Client: My target is the mRNA interferase RelE/StbE from Bacteroidota: MKIEFTKKFQKQVVKSADRATKKKLLDIIQQTQQANSLNNIRKLKKLKGYNNTYRIRLGDYRIGIYIQKDTVIFAAFDHRSDIYKYFP

The starting antibody Fv is: VH: QVQLVQSGAEVKKPGASVKVSCKAFGYTFTNYLMHWVRQAPGQGLEWVGWILVEAGDTNYAQKFQGRVTMTRDTSISTAYMELSRLRSDDTAVYYCARSLLFLNTLDIWGQGTMVTVSS VL: DIQMTQSPSSVSASVGDRVTIACRASESIDNWLNWYQQRPGKAPQLLIYAASKRASGVPSRFSGSGSGTDFTLTINSLQPEDFATYYCQQDYTNHVTFGGGTKLEIK

Predicted structure:
């Protein structure tokens, strides 16, 4: 699947993620890129009430994504207690 | 196919500024960091800083803070580094190099741009 | 900033020799260390990342090891094209730092 990153996601990762978390994020991104379908993306959950909107769980953090055709757009990265205040 | 192509050599007087360009080919420019690294003649590598290409945020080595400005034009996949108030000890080859957002592993380097500062 | 110290600063060796280059970090960087090769008059090229992983196209005679503060690059059976300068670089902090380099010369 094709991968895109929003400005918000990029800032959140660069400024906030520690080294161990960045490595896990890289693994998730690579697995998503290699995935043939949504079913092959681990810890994925569709967000109720929104079109094409999902999250991936990473410990206490969440990764907000949009999926449009064959493209996965990484849109947010934050603590589970904060991300849904603004994502989607 | 993936490559970085830099602007040509520059000769400057002390006190001037120089702006070096780095054009990216063969990859999604906005998915990466762009670093700048310099090397004085006969010397080692010295990191100048990076730019977050999509957002424009920058991170400079303290030595260059206040004298360096990194920018980009995403419409032409080109990064820029401007160094002001040039001194003779700024004479170096200036490289651009990309990395992933999550690592500072410099996997693709430009060919380098020689900047000579002489009175 | 994390200081990176390479040793030796230069080494002379013959084709077919085994060479080991050391790099020490001023504080623990886990395995966040990269190695670069720079041939004379050329840009550096990524050789090893994550202390021990070879970059694409890098021959198996190059190997990296270490974690924490002490790292090594080993070149088994030196070839003529391996005469270059080698740099380590820490990838642990947002302020990148390089070692001073090790020049590998033909004996």
């Amino acid at each position: 699947m094709k991968i895109e990153f929003t400005k918000k996601f990029q800032k959140q990762v660069v400024k906030s993620a520690d080294r161990a978390t960045k490595k896990k994020l890289l693994d998730i991104i690579q697995q998503t890129q290699q995935a043939n379908s949504l079913n092959n993306i681990r810890k994925l959950k569709k967000l109720k009430g929104y079109n094409n909107t999902y999250r991936i769980r990473l410990g206490d953090y969440r990764i907000g994504i949009y999926i449009q055709k064959d493209t996965v757009i990484f849109a947010a990265f934050d603590h589970r207690s904060d991300i849904y205040k603004y994502f989607p | 196919q993936v490559q970085l192509v830099q602007s040509g050599a520059e000769v400057k007087k002390p006190g001037a500024s120089v702006k070096v360009s780095c054009k990216a080919f063969g990859y999604t420019f906005t998915n990466y960091l762009m670093h700048w690294v310099r090397q004085a003649p006969g010397q080692g590598l010295e990191w100048v800083g990076w730019i977050l290409v999509e957002a424009g945020d920058t991170n400079y080595a303290q030595k260059f803070q206040g004298r360096v400005t990194m920018t980009r034009d995403t419409s032409i996949s080109t990064a820029y580094m401007e160094l002001s108030r040039l001194r003779s000890d700024d004479t170096a080859v200036y490289y651009c190099a990309r990395s992933l957002l999550f690592l500072n592993t410099l996997d693709i380097w430009g060919q380098g741009t020689m900047v000579t500062v002489s009175s | 900033d994390i200081q990176m110290t390479q040793s030796p600063s230069s080494v002379s060796a013959s084709v077919g020799d085994r060479v080991t280059i050391a790099c020490r970090a001023s504080e623990s960087i886990d395995n966040w260390l990269n190695w670069y090769q720079q041939r004379p008059g050329k840009a550096p090229q990524l050789l090893i990342y994550a202390a021990s992983k070879r970059a694409s196209g890098v021959p198996s005679r190059f190997s990296g090891s270490g974690s924490g503060t002490d790292f090594t690059l080993t070149i088994n059976s030196l070839q003529p094209e391996d005469f270059a300068t080698y740099y380590c670089q820490q990838d642990y902090t947002n302020h990148v730092t390089f070692g001073g380099g090790t020049k590998l010369e033909i004996k």

Where do they meet?

Consultant: At a mostly helical site. Numbering is sequential along each chain; antibody residues are marked heavy or light, and the rest are the target's. Heavy Phe102 rests against Val13, Lys22, Leu25, Leu26 and Ile29. Heavy CDR2 covers Lys7, Gln10, Lys11 and Val14, while the light chain meets Arg19 and Lys23. All structures and binding effects here are computed and would need confirming by experiment.

Client: Heavy Glu54 touches Lys7 and Gln10, and heavy Ala55 touches Lys11. Does the heavy Glu54Ser/Ala55Tyr candidate bind less or more avidly than the start?

Consultant: Less avidly, by prediction. No reliable binding arrangement emerges, so contacts cannot explain it. The start remains the parent sequence, the best so far, on which each candidate is built.

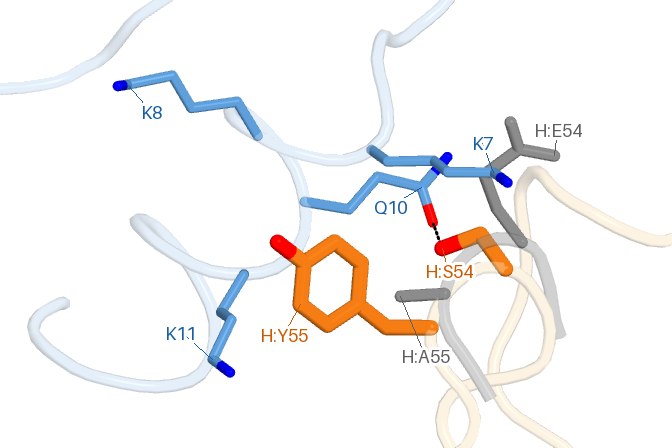
Heavy Glu54Ser/Ala55Tyr near Lys7, Gln10 and Lys11, with old side chains gray, new ones orange and target residues blue. These views use one predicted model apiece and draw its polar contacts as dashes; only those that persist from model to model count as bonds in the text.

Client: The backbone of light Thr93 hydrogen-bonds to Arg19. Would light Thr93Glu make the binder better?

Consultant: Probably not; predicted binding looks unchanged. The glutamate finds no lasting partner, which suggests that an acid gains little just by being near an arginine.

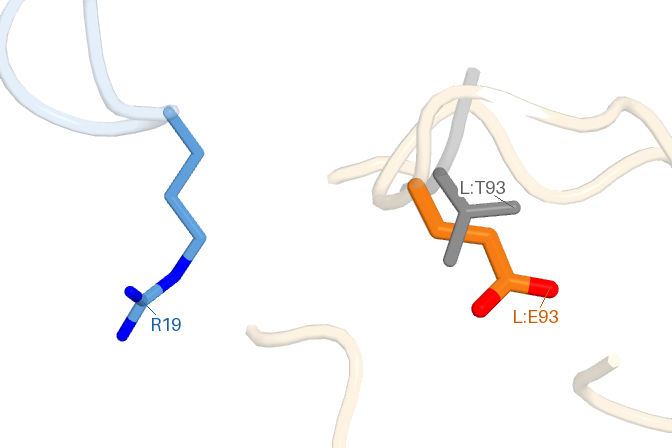
Light Thr93Glu beside target Arg19.

Client: Does light Thr93Trp, at that same Arg19 contact, hold the target more tightly?

Consultant: Seemingly not; its modelled grip loosens. The complex cannot be placed with confidence. Since glutamate is tolerated, the bulky ring may be the difficulty.

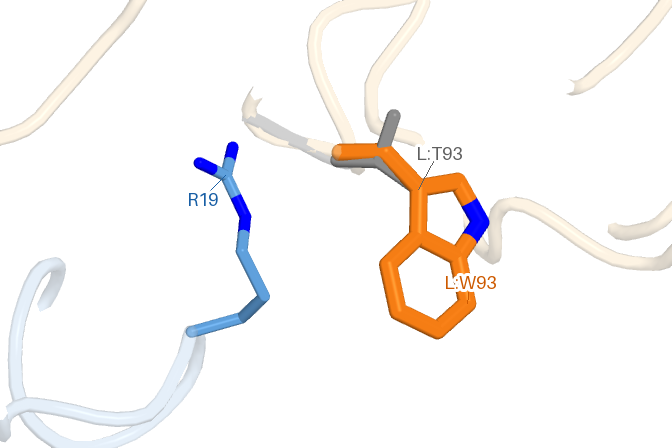
Light Thr93Trp beside target Arg19.

Client: Heavy Leu101, in CDR3, lies against Phe5 and Gln10. Is heavy Leu101Ile less or more avid?

Consultant: Far more avid in the prediction, and it becomes the parent sequence. Isoleucine keeps Gln10 and trades Phe5 for Val13, while heavy Phe102 gains Phe5 and leaves Lys22. Branching closer to the backbone may let both neighbours fit the hydrophobic patch better.

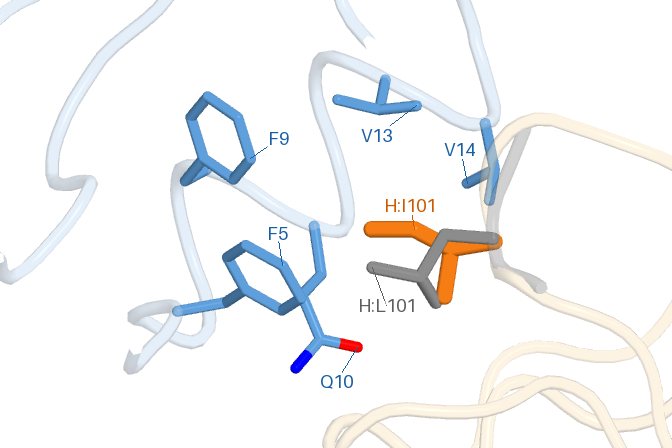
Heavy Leu101Ile among target Phe5, Gln10 and Val13.

Client: Heavy Thr105 has no stable contact with the target. Would heavy Thr105Ile improve things?

Consultant: Probably not; it is predicted to be worse. Isoleucine also stays off the target, but heavy Ile101 trades Val13 for Phe9, and heavy Phe102 leaves Phe5 and Phe9 for Lys22. The swap may reshape the loop indirectly.

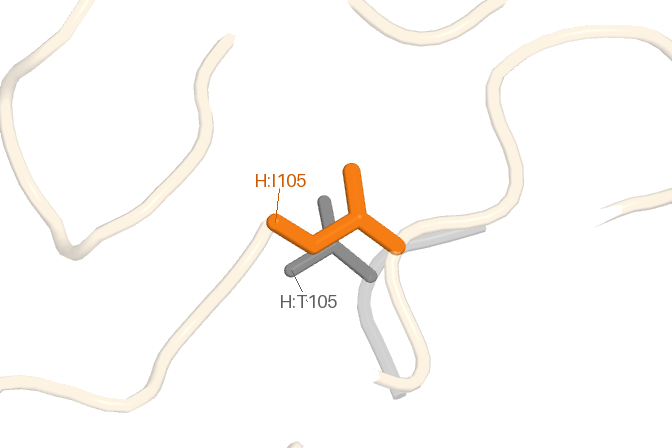
Heavy Thr105Ile, with no target residue close enough to draw.

Client: Heavy Ile101 touches Gln10 and Val13, and the light Asp91 backbone bonds to Arg19. Does heavy Ile101Arg/light Asp91Trp hold on more tightly?

Consultant: Seemingly not; its computed grip is far looser, and the antibody shifts. The arginine loses Val13 and sits near the likewise positive Lys11, while the tryptophan loses Arg19. Repulsion and lost contacts could both contribute.

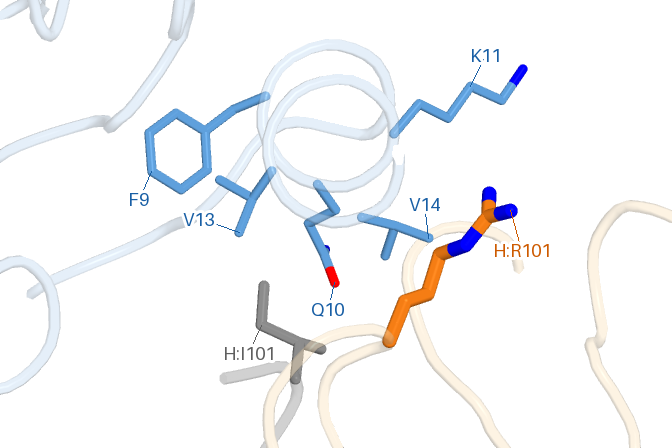
Heavy Ile101Arg near target Gln10, Lys11 and Val13.

Client: Heavy Glu54 lies against Lys7 and Gln10, and the light Tyr92 backbone bonds to Arg19. Does heavy Glu54Trp/light Tyr92Glu bind less or more avidly?

Consultant: Far less avidly, as modelled. There is no trustworthy structure to interpret, and neither swap can be blamed alone.

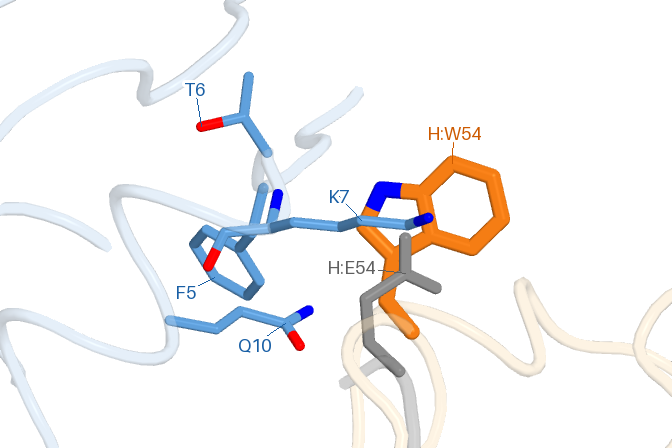
Heavy Glu54Trp near target Lys7 and Gln10.

Client: Heavy Leu103 touches Leu26, and light Tyr92 has that bond to Arg19. Would heavy Leu103Asn/light Tyr92Asn make a better binder?

Consultant: Probably, yes. The predicted gain is large, and both swaps join the parent sequence. Each asparagine only grazes Arg19, but light Asn94 gains a hydrogen bond to Lys22. Smaller polar residues may let the loops settle, though the credit cannot be divided.

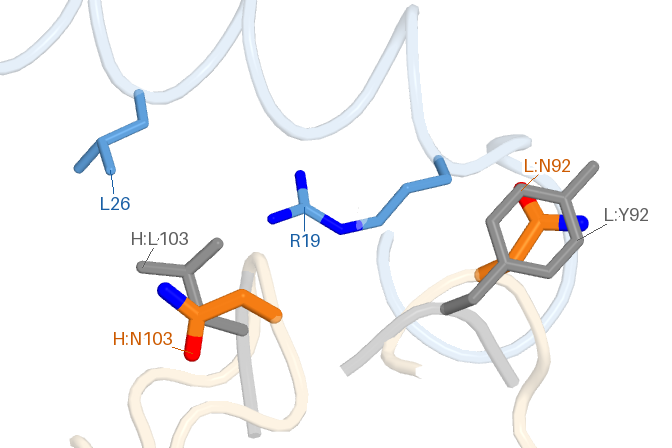
Heavy Leu103Asn/light Tyr92Asn with target Arg19 and Leu26.

Client: With heavy Asn103 just brushing Arg19, does heavy Asn103Trp hold on more tightly?

Consultant: Seemingly not; the predicted grip loosens sharply. Tryptophan reaches Lys23 and Leu26, but heavy Phe102 loses Phe9 and light Asn94 loses its bond to Lys22. Bulk here appears to displace more useful contacts.

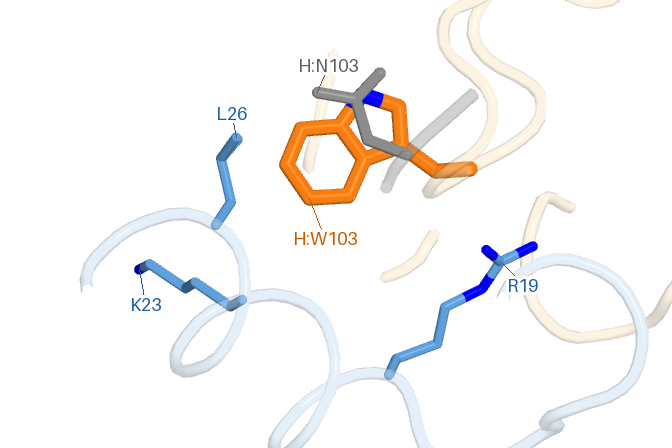
Heavy Asn103Trp with target Arg19, Lys23 and Leu26.

Client: Heavy Leu33, in CDR1, skims Val14. Is heavy Leu33Tyr less or more avid than the parent sequence?

Consultant: Less avid, by computation. Tyrosine presses on Val14, but heavy Trp50 loses Val14, heavy Leu52 loses Lys11 and heavy Leu100 loses Leu26. The larger ring probably crowds its neighbours.

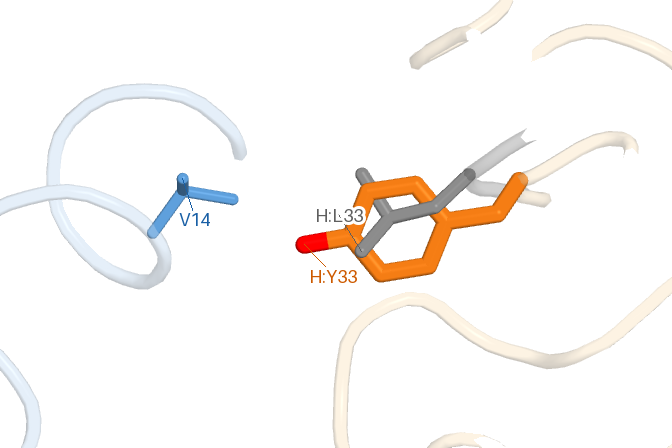
Heavy Leu33Tyr beside target Val14.

Client: Heavy Glu54 still touches Lys7 and Gln10, while light Asp30 has no regular target partner. Would heavy Glu54Asp/light Asp30Ser be better?

Consultant: Probably, yes; predicted binding improves, making this the parent sequence. The shorter acid forms a salt bridge with Lys7, the serine stays out of contact, and light Lys53 comes near the like-charged Lys23. The bridge might help, but either swap could be responsible.

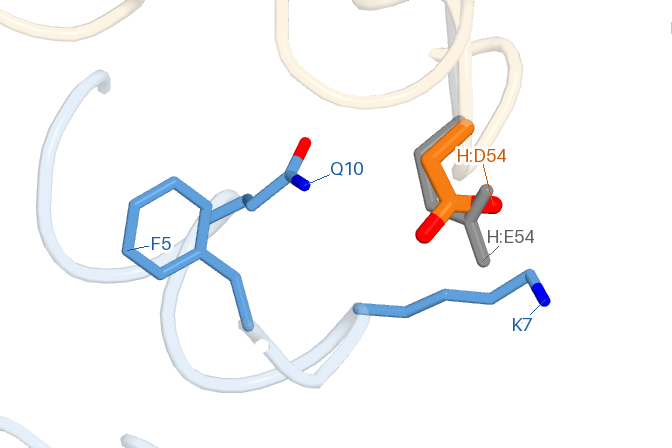
Heavy Glu54Asp near target Phe5, Lys7 and Gln10.

Client: Light Asp91 now holds Arg19 through both a backbone hydrogen bond and a salt bridge. Does light Asp91Gln grip more tightly?

Consultant: Seemingly not; the expected grip is far weaker. Neutral glutamine keeps the backbone bond but loses the salt bridge, and heavy Asp54 loses its bridge to Lys7. Negative charge facing Arg19 therefore looks important.

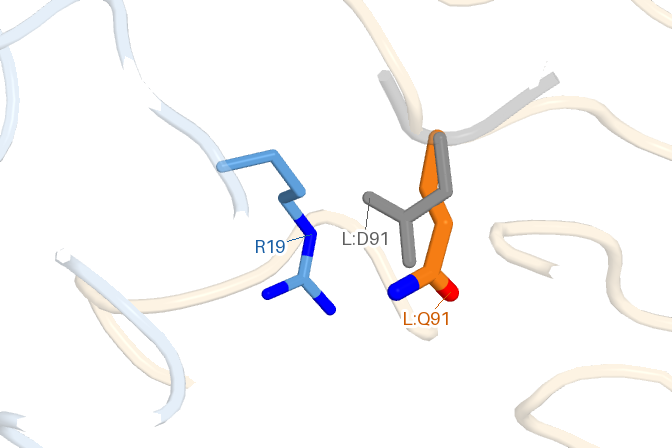
Light Asp91Gln beside target Arg19.

Client: Heavy Ala55 touches Lys7 and Lys11, and light Trp32 lies against Arg19 and Lys23. Does heavy Ala55Glu/light Trp32Ser bind less or more avidly?

Consultant: Less avidly, the prediction says. The glutamate forms a salt bridge with Lys11 and the serine hydrogen-bonds to Lys23. Those gains may not repay the packing lost on Arg19, and between heavy Asp57 and Lys11.

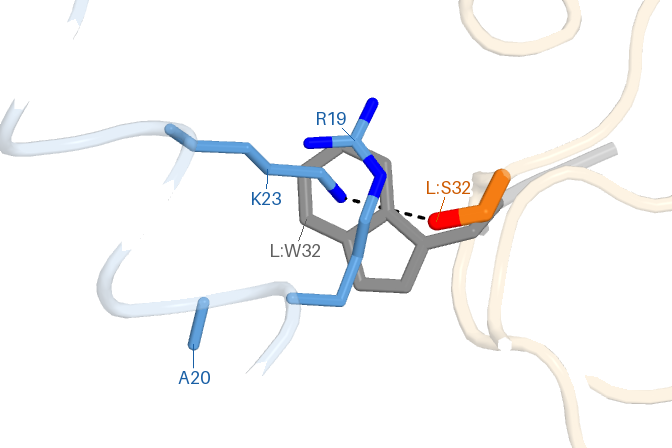
Light Trp32Ser near target Arg19, Ala20 and Lys23.

Client: Heavy Asn31 rests on Phe5. Would heavy Asn31Ile improve the binder?

Consultant: Probably not; computed binding is about the same. Isoleucine also rests on Phe5, so extra hydrophobicity seems to buy little here.

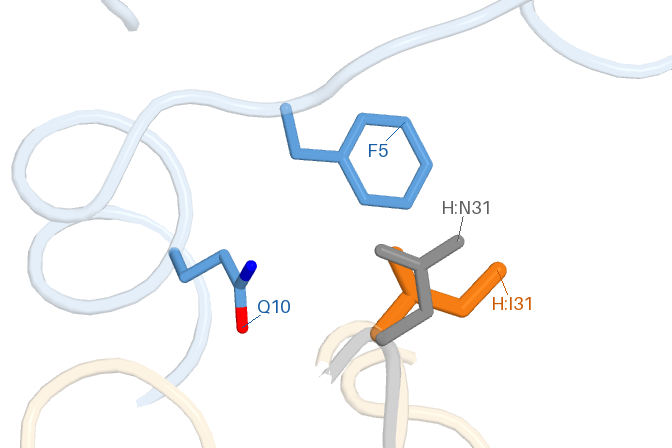
Heavy Asn31Ile near target Phe5 and Gln10.

Client: Heavy Asp54 touches Lys7 and pairs with its charge. Does heavy Asp54Ala hold on more tightly?

Consultant: Seemingly not; its modelled grip stays similar. Alanine only brushes Lys7 and Gln10. The salt bridge thus appears dispensable, which cautions against crediting it for the earlier gain.

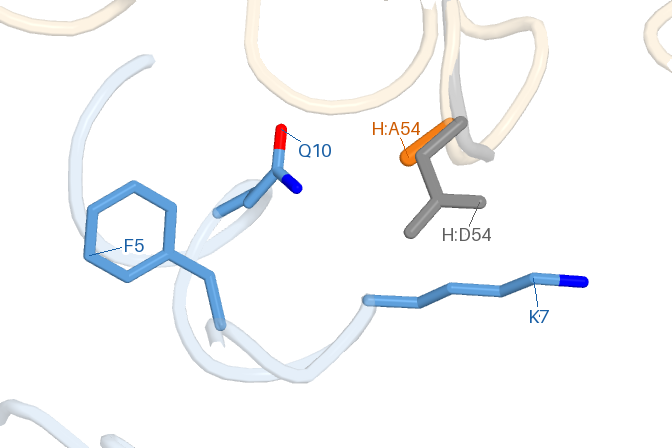
Heavy Asp54Ala near target Lys7 and Gln10.

Client: Heavy Asn31 meets Phe5, and light Trp32 meets Arg19 and Lys23. Is heavy Asn31Ser/light Trp32Asn less or more avid?

Consultant: About equally avid, by prediction. Serine keeps Phe5, while asparagine lies against Arg19 and hydrogen-bonds to Lys23. Light Asn31 also bonds to Lys23, so polar contacts may compensate for the missing ring.

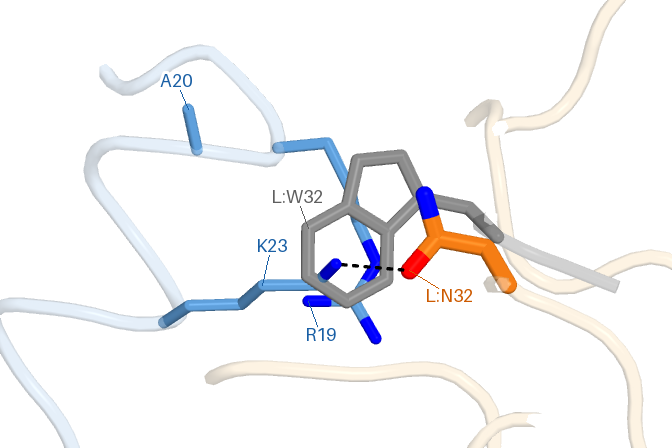
Light Trp32Asn near target Arg19, Ala20 and Lys23.

Client: Heavy Asp57 forms a salt bridge with Lys11, and light Asn94 bonds to Lys22 and the Val14 backbone. Would heavy Asp57Leu/light Asn94Gln be better?

Consultant: Probably not; the prediction is worse. Leucine merely grazes Val14 and Lys15, while glutamine bonds to the Val14 and Ser16 backbones but misses Lys22. Losing either lysine contact could account for it.

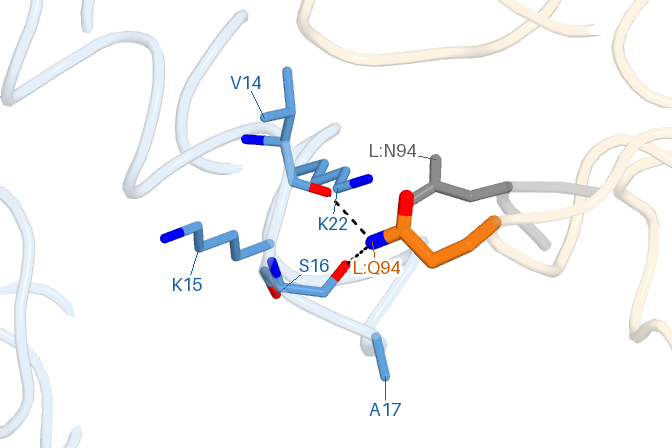
Light Asn94Gln near target Val14, Ser16 and Lys22.

Client: Heavy Leu33 makes only glancing contact with Val14. Does heavy Leu33Glu hold the target more tightly?

Consultant: Seemingly not; its predicted grip loosens greatly. Glutamate also just skims Val14, and heavy CDR2 loses some contact with Lys7, which hardly explains so large a drop. A charge in hydrophobic surroundings may be the cost.

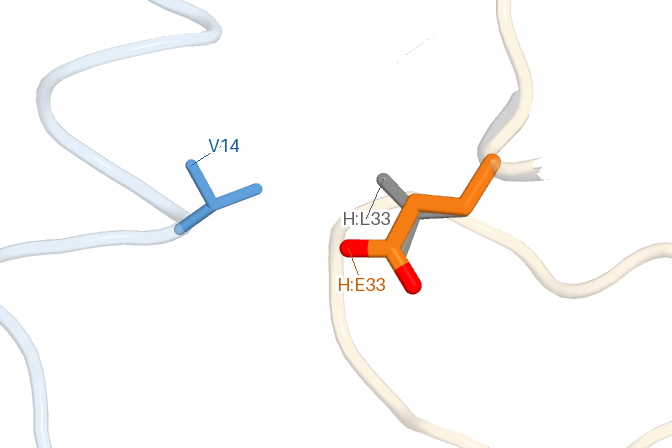
Heavy Leu33Glu beside target Val14.

Client: Which candidate is best overall?

Consultant: The one carrying heavy Glu54Asp/Leu101Ile/Leu103Asn and light Asp30Ser/Tyr92Asn. It is predicted to bind far better than the start, with a confidently modelled interface: VH: QVQLVQSGAEVKKPGASVKVSCKAFGYTFTNYLMHWVRQAPGQGLEWVGWILVDAGDTNYAQKFQGRVTMTRDTSISTAYMELSRLRSDDTAVYYCARSLIFNNTLDIWGQGTMVTVSS VL: DIQMTQSPSSVSASVGDRVTIACRASESISNWLNWYQQRPGKAPQLLIYAASKRASGVPSRFSGSGSGTDFTLTINSLQPEDFATYYCQQDNTNHVTFGGGTKLEIK

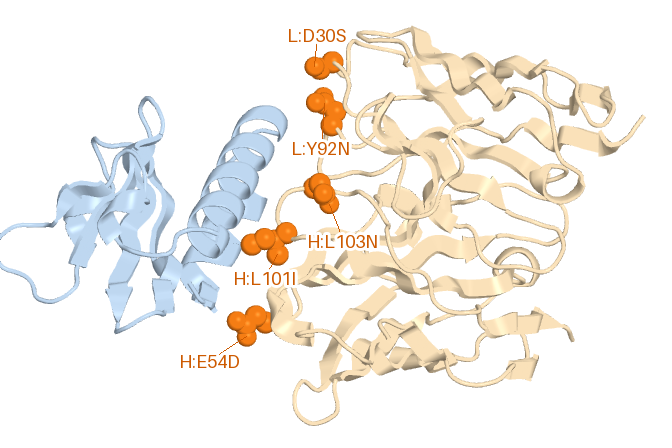
The whole final complex, target pale blue and binder pale orange, with side chains that differ from the start as orange spheres.

Client: What does this target want from a binder?

Consultant: The predictions favor a closely fitted hydrophobic centre, with heavy Ile101 against Gln10 and Val13, and heavy Phe102 among Phe5, Phe9, Val13, Leu25, Leu26 and Ile29. Heavy Trp50 and heavy Leu52 cover Val14, and leucine suits nearby heavy 33 better than a ring or an acid.

Around that centre, they favor acidic or polar partners for particular positive residues. The clearest case is light Asp91 with Arg19. Heavy Asp57 with Lys11 and light Asn94 with Lys22 are supported only jointly, as are the asparagines at heavy 103 and light 92. There is more freedom at heavy 31, and heavy 54 takes aspartate or alanine.

They argue against tryptophan at heavy 103 or light 93, isoleucine at heavy 105 and, less certainly, positive charge beside Lys11. Above all, avoid bulk that gains one contact while dislodging those its neighbours already make.